# Substitutions in an antibody Fv against an archaeal DUF424 family protein

Target, a DUF424 family protein from Archaea: MSSMRCEKTGETRMNFIVCAKQGPHANILVVTDADLIGKVIEEGKLQLDLTKKFYQGEEKTKDKVKVMLSTCSHLHLTGKGAVAIGVEMELVNSDKILYVNGVPHAQVIVEN

Starting Fv, with heavy chain (HC) and light chain (LC) each numbered sequentially: VH: DVQLQESGPSLVKPSQTLSLTCSVTGDSVTSDEWSWIRKFPGNRLEYMGYVDESGSTEYNPSLKSRISITRDTSKNQYYLDLNSVTTEDTATYYCANLSNGYWGQGTLVTVSA VL: DIVLTQSPATLSVTPGNSVSLSCRASQSVNRLLHWYQQKSHESPRLLIKYAKKLESGIPSRFSGSGSGTDFTLSINSVETEDFGMYFCQQSFSDNGTFGGGTKLEIK

This is the structural model for those sequences.
Amino acid sequence: MSSMRCEKTGETRMNFIVCAKQGPHANILVVTDADLIGKVIEEGKLQLDLTKKFYQGEEKTKDKVKVMLSTCSHLHLTGKGAVAIGVEMELVNSDKILYVNGVPHAQVIVEN
Amino acid sequence: DVQLQESGPSLVKPSQTLSLTCSVTGDSVTSDEWSWIRKFPGNRLEYMGYVDESGSTEYNPSLKSRISITRDTSKNQYYLDLNSVTTEDTATYYCANLSNGYWGQGTLVTVSA
Amino acid sequence: DIVLTQSPATLSVTPGNSVSLSCRASQSVNRLLHWYQQKSHESPRLLIKYAKKLESGIPSRFSGSGSGTDFTLSINSVETEDFGMYFCQQSFSDNGTFGGGTKLEIK
């Protein structure tokens, strides 16, 4: 029963790629669903180019992302998972979410 | 809907290992953090630790020398092992997903000679 | 470890009156403070997430306030089903500690 402490490769994980950046007025936290990194998502004139260095960062679990979101004042959230965390924590107003080919994106200035 | 159920012995002797199973239905044990919490006589809750989506663990520092949390993804279960128990480990043990507020019903474990 | 201190330890109230329960953290937990109710012989029930967010199915007479280190759970017009234990819990650190609890009992 207690002999297993290591997960086998092949399990699906809901993880995020996170990068903290220092902006001119506040720290910026960039959070993207891990499975979106390296894609270009387009709809009409709208584009989310997730190949750019801006979105590169470290893999974090959902609960680690929640802690990081609680400390930052400027958020860039991309993907269903990342935006859902922002909405759950009441940092993102749902009517301010941009959708590009079904992929949600939100940029938020947190006033605290 | 997500349900959690604790199982294991209700009586453990001092110096032995307390071993509990949490069976999870309605969600995957790999989709979130899954925790163990215990309630002592006198209604004090103590957070014990978690296993996360990647299988990594974090433990309450006061228990770190004798606690182990593991999982079996094929059975959708996760486990608590608490080594070298004393009567001070007598408590109701809960498995929980705290981010969503899901708790098992709790199981009383008594440590007595 | 982040210590959560709840006060008072016991609060006696007549149904229909309003009450406030305090939780103070030893260091800032920002808004990552959550409130639970536990009645006798039941598992804890999540009432409020992130200091102020009322969970689905929880009566609107419950509300939360605060940020950082000082937090309050308010119950407007206490009902008989509200009696029991109330705990705060923080998720800012990996060791997600609980407060010592406040017992809400009938006066």

All structures and binding changes here are computed predictions, not measurements.

## 1. HC D32E+E33Q

Once HC D32E+E33Q is introduced, the Fv is predicted to bind far more weakly than its parent, the best design so far. In the parent's CDR-H1, D32 forms a salt bridge with target K62, and both D32 and E33 lie near the like-charged target D63. The candidate lengthens one acid and neutralizes the other. It has no reliable pose, so neither change can be singled out.

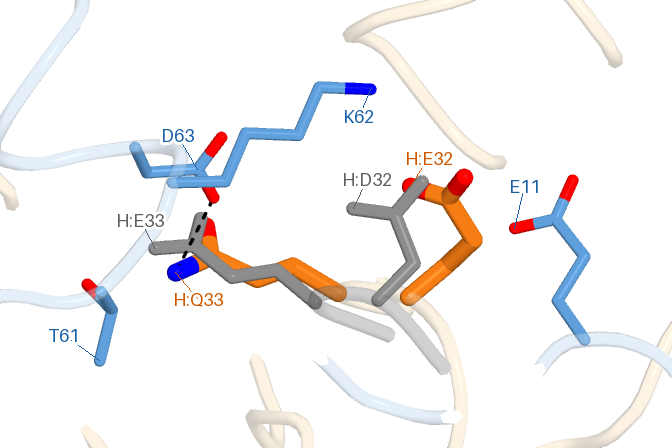
HC D32E+E33Q near target T61, K62 and D63, with old side chains gray, new ones orange and target residues blue. In every panel, a dashed line is a polar contact in that particular model; only those that persist from model to model count as bonds in the text.

## 2. LC R31G+L32A

Modelling LC R31G+L32A suggests much poorer binding. In CDR-L1, R31 only grazes the target, but L32 rests against V67 and S70 on a target helix. No dependable pose emerges. Alanine may be too small to cover that patch, and glycine may loosen the loop.

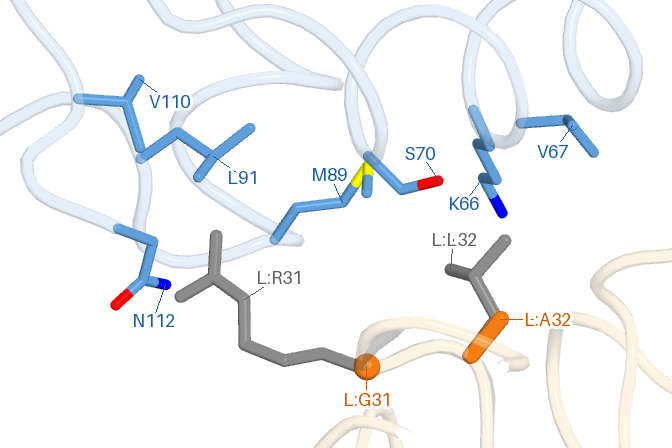
LC R31G+L32A with target V67, S70, M89 and L91.

## 3. HC D52R+S54I

Our model suggests that HC D52R+S54I severely hinders recognition of the target. These CDR-H2 positions make only glancing contacts in the parent, D52 with target T61 and S54 with target R13. The candidate reverses a charge and adds bulk, but its placement is too uncertain to show which matters.

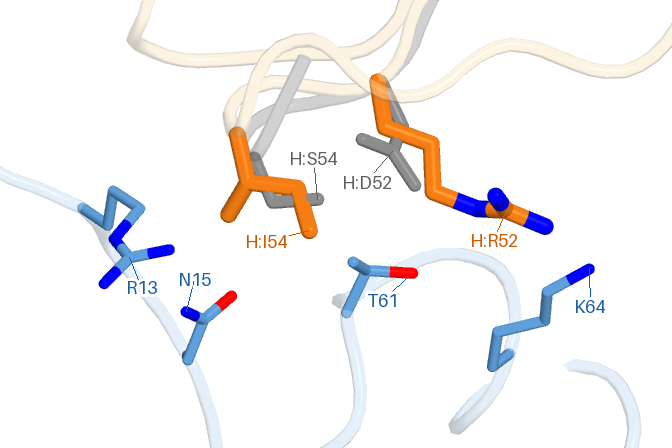
HC D52R+S54I with target R13, N15, T61 and K64.

## 4. LC S91N

The LC S91N candidate's predicted grip is far looser than the parent's. S91, in CDR-L3, just brushes target V67, and with asparagine the model cannot place the Fv with confidence. So faint a contact does not explain the loss, though the position may lack room for a larger side chain.

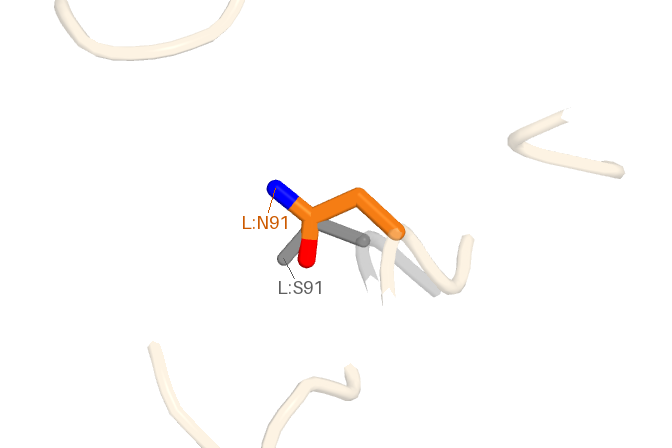
LC S91N, with no target residue near enough to be drawn.

## 5. HC S54L

Predicted affinity for the HC S54L candidate goes up. Where serine hardly reached target R13, leucine lies against T61 in a target loop. The pose shifts, so that HC D52 also presses on T61 and HC E53 hydrogen-bonds to the backbone of target K62. The gain plausibly reflects this closer seating of CDR-H2 as a whole. The candidate becomes the parent.

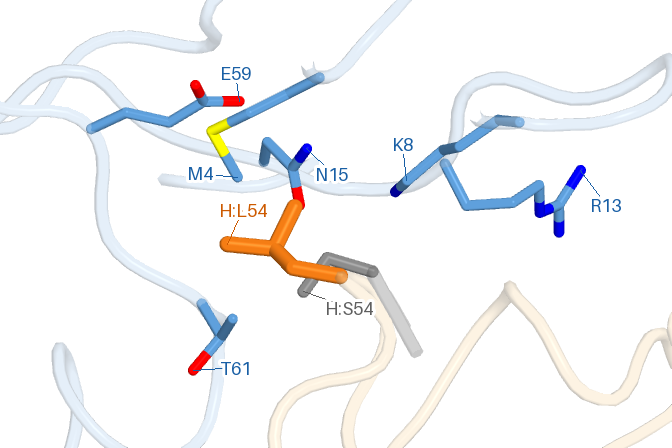
HC S54L with target R13, N15, E59 and T61.

## 6. HC T30I+D32E

For HC T30I+D32E, the predicted direction of binding is sharply downward. In CDR-H1, T30 skims target R13, while I30 makes no lasting contact. E32 keeps the salt bridge to target K62, but HC E53 loses its hydrogen bond to that residue's backbone. D32E has now appeared in two much weaker candidates, which casts suspicion on the longer acid without isolating it.

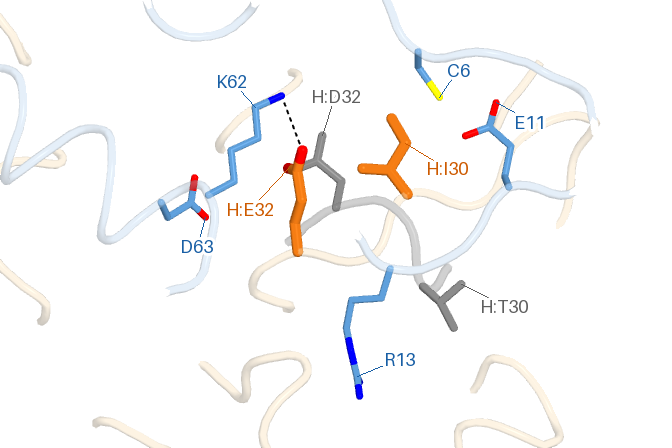
HC T30I+D32E with target R13, K62 and D63.

## 7. HC S99E

With HC S99E introduced, the Fv is expected to be a weaker binder. The small serine in CDR-H3 sits at the edge of a cluster of mixed target charges. Glutamate forms salt bridges with K62 and K66 but also approaches the acids D63 and E88. Meanwhile HC D32 loses its bridge to K62, and HC E53 its backbone hydrogen bond. The new pairs apparently do not repay the repulsion and displaced contacts.

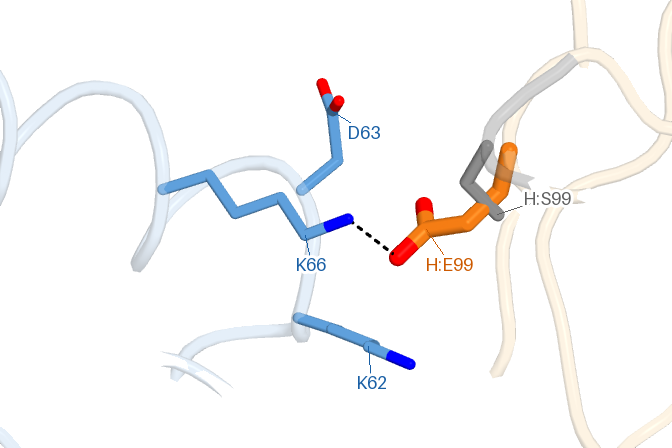
HC S99E with target K62, D63 and K66.

## 8. LC N30R+R31I

Modelling LC N30R+R31I suggests better binding. In CDR-L1, N30 hydrogen-bonds to target S70, and R31 now does so to the backbone of target M89. Both give up those bonds. R30 instead lies across S70 and T71, I31 lightly meets M89, and LC F92 gains contact with T71.

A nonpolar side chain should suit the neighboring methionine, although the two substitutions are tested together here. Both are carried into the new parent.

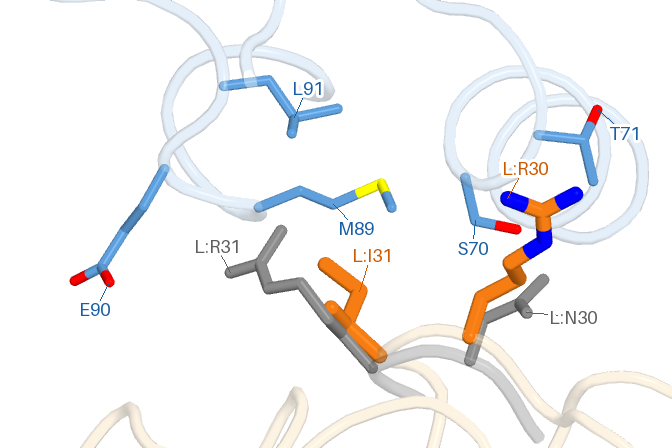
LC N30R+R31I with target S70, T71 and M89.

## 9. HC Y50T + LC Y50V

The model suggests that HC Y50T + LC Y50V greatly hinders recognition. HC Y50, in CDR-H2, hydrogen-bonds to target K64. LC Y50, in CDR-L2, hydrogen-bonds to target K66 and E88 while resting on E88 and M89.

The candidate docks differently, with HC T50 grazing target K53 and LC V50 against target G38 and T51. Short side chains probably cannot replace the tyrosines' reach, leaving the original site poorly anchored.

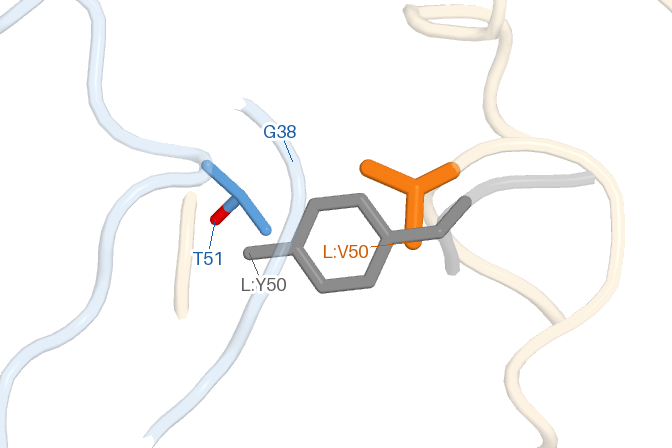
LC Y50V with target G38 and T51, the parent overlaid on the candidate's pose.

## 10. LC R30S

The LC R30S candidate's modelled grip is about as tight as before. Serine gives up arginine's contact with target T71, but stays against S70 and hydrogen-bonds to its backbone. A long positive side chain therefore seems unnecessary here, hinting that R31I mattered in candidate 8. The parent keeps R30.

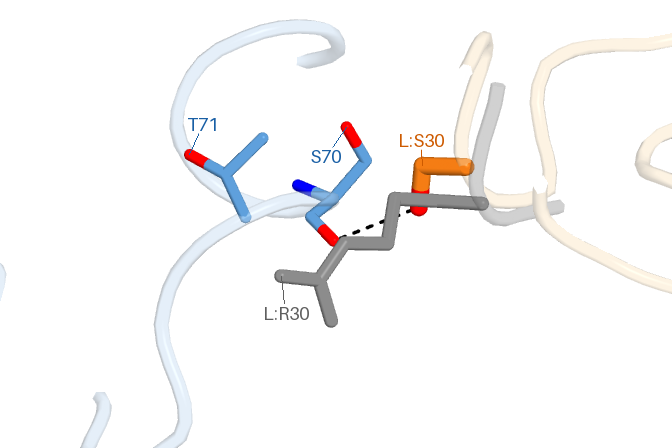
LC R30S with target S70 and T71.

## 11. HC T30E

Predicted affinity for the HC T30E candidate stays about the same. Threonine has only a marginal contact, now with target T9, and glutamate has an equally faint one with target R13. No salt bridge forms, so the added charge probably contributes little at this rim position. The parent is unchanged.

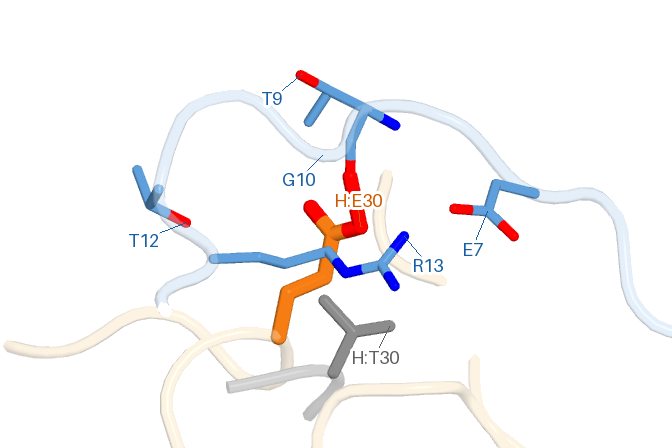
HC T30E with target T9 and R13.

## 12. HC E33Q+W34R

For HC E33Q+W34R, the predicted direction of binding is upward. Q33 still leans on target D63, but without setting one negative charge against another. Position 34 makes no stable target contact as either tryptophan or arginine. Elsewhere, HC S99 gains a hydrogen bond to target K66.

Relief of repulsion is a reasonable explanation, though R34 could act indirectly. E33Q also appeared in candidate 1, so its value may depend on context. Both substitutions pass into the new parent.

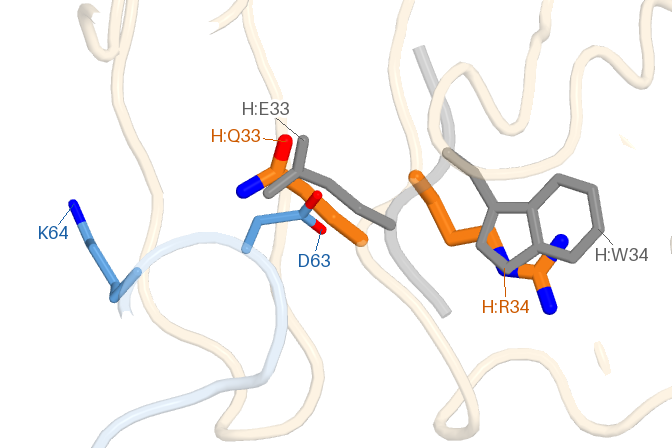
HC E33Q+W34R with target D63 and K64.

## 13. LC Y50Q

Once LC Y50Q is introduced, the Fv is predicted to be a much weaker binder. This isolates the tyrosine that engages target K66, E88 and M89, and without it no trustworthy pose is found. Glutamine can make hydrogen bonds but, like valine earlier, has no aromatic ring. The site appears to need a broad face and a polar tip together.

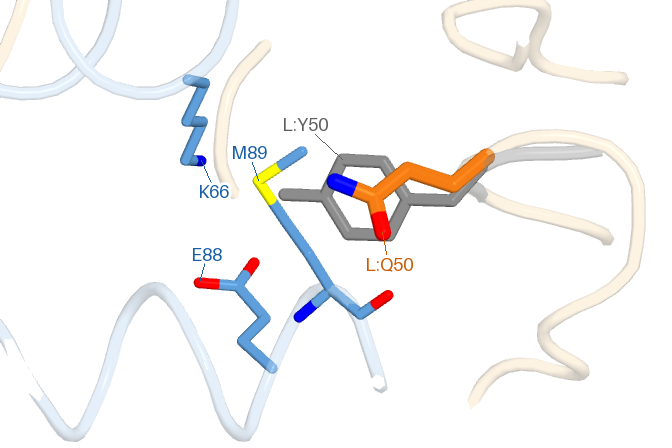
LC Y50Q with target K66, E88 and M89.

## 14. HC D52I+S99R

Modelling HC D52I+S99R suggests far poorer binding. In the parent, D52 sits against target T61 and S99 hydrogen-bonds to target K66. The candidate has no settled pose. Arginine might crowd or repel target K62 and K66, but losing D52 could also matter, as it may have in candidate 3.

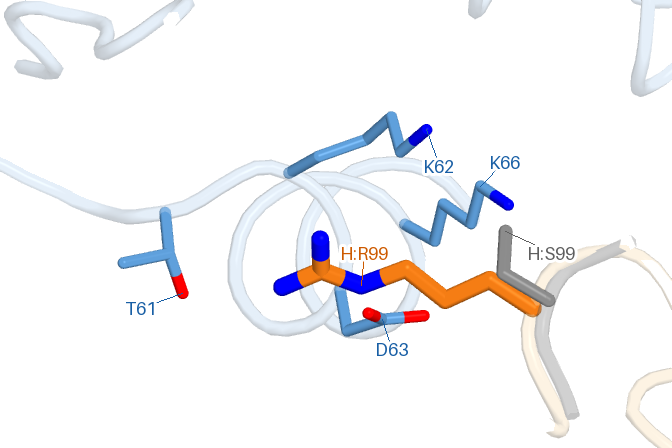
HC S99R with target K62, D63 and K66.

## 15. LC R30N+K49H

Our model suggests that LC R30N+K49H strongly impairs recognition. N30 recovers its original hydrogen bonds to target S70 and loses contact with T71. Framework residue K49 forms a salt bridge with target E88, despite the nearby target K66, whereas the shorter, mostly neutral histidine scarcely reaches E88. Since position 30 tolerates serine and began as asparagine, the lost bridge is the likelier cause, although K49H is not tested alone.

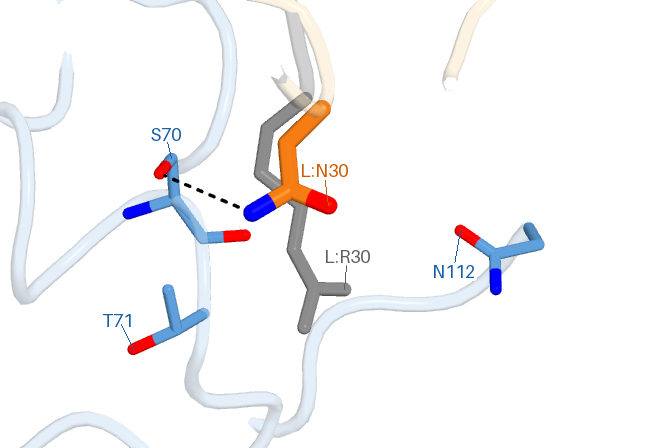
LC R30N with target S70 and T71.

## 16. HC L54T

The HC L54T candidate's predicted grip is neither clearly tighter nor looser than the parent's. Leucine by now covers target N15, E59 and T61. Threonine only brushes N15 and T61, and the pose shifts. The contacts do not explain why so little changes, but leucine's full bulk seems dispensable in this background. The parent keeps L54.

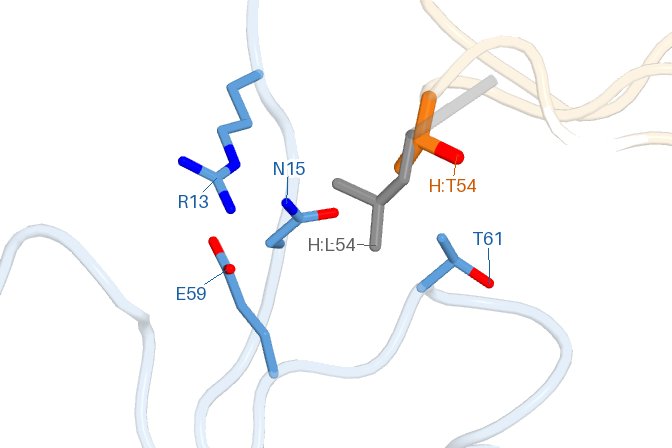
HC L54T with target N15, E59 and T61.

## The final design and what the target favors

The best design is candidate 12, carrying HC E33Q+W34R+S54L and LC N30R+R31I. It is predicted to bind far better than the starting Fv, with a confidently modelled interface.

Final sequence: VH: DVQLQESGPSLVKPSQTLSLTCSVTGDSVTSDQRSWIRKFPGNRLEYMGYVDELGSTEYNPSLKSRISITRDTSKNQYYLDLNSVTTEDTATYYCANLSNGYWGQGTLVTVSA VL: DIVLTQSPATLSVTPGNSVSLSCRASQSVRILLHWYQQKSHESPRLLIKYAKKLESGIPSRFSGSGSGTDFTLSINSVETEDFGMYFCQQSFSDNGTFGGGTKLEIK

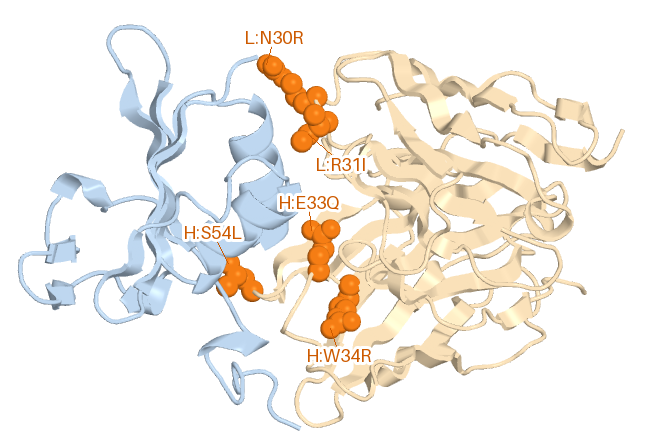
The final complex, with the target pale blue, the Fv pale orange and side chains that differ from the start as orange spheres.

The predictions favor a binder that spans the target's helical face from K62 to T71 and the adjacent E88 and M89. The clearest requirement is tyrosine at LC 50, joining K66, E88 and M89. Around it, the favored design pairs charges: LC K49 with E88, HC D32 with K62 and LC D94 with K64, which HC Y50 also hydrogen-bonds. Nonpolar LC L32 and F92 cover V67, and LC I31 meets M89. Several of these roles rest on modelled contacts or paired substitutions only.

Beside target D63, the predictions lean toward neutral glutamine at HC 33. Near target T61, they favor keeping HC D52, with leucine or threonine at HC 54. Small serines are preferred at HC 99 and LC 91, while HC 30 and LC 30 allow some variety.

The predictions argue against removing the LC 50 ring, enlarging LC 91, or placing a long charged side chain at HC 99, where even new salt bridges come with weaker predicted binding.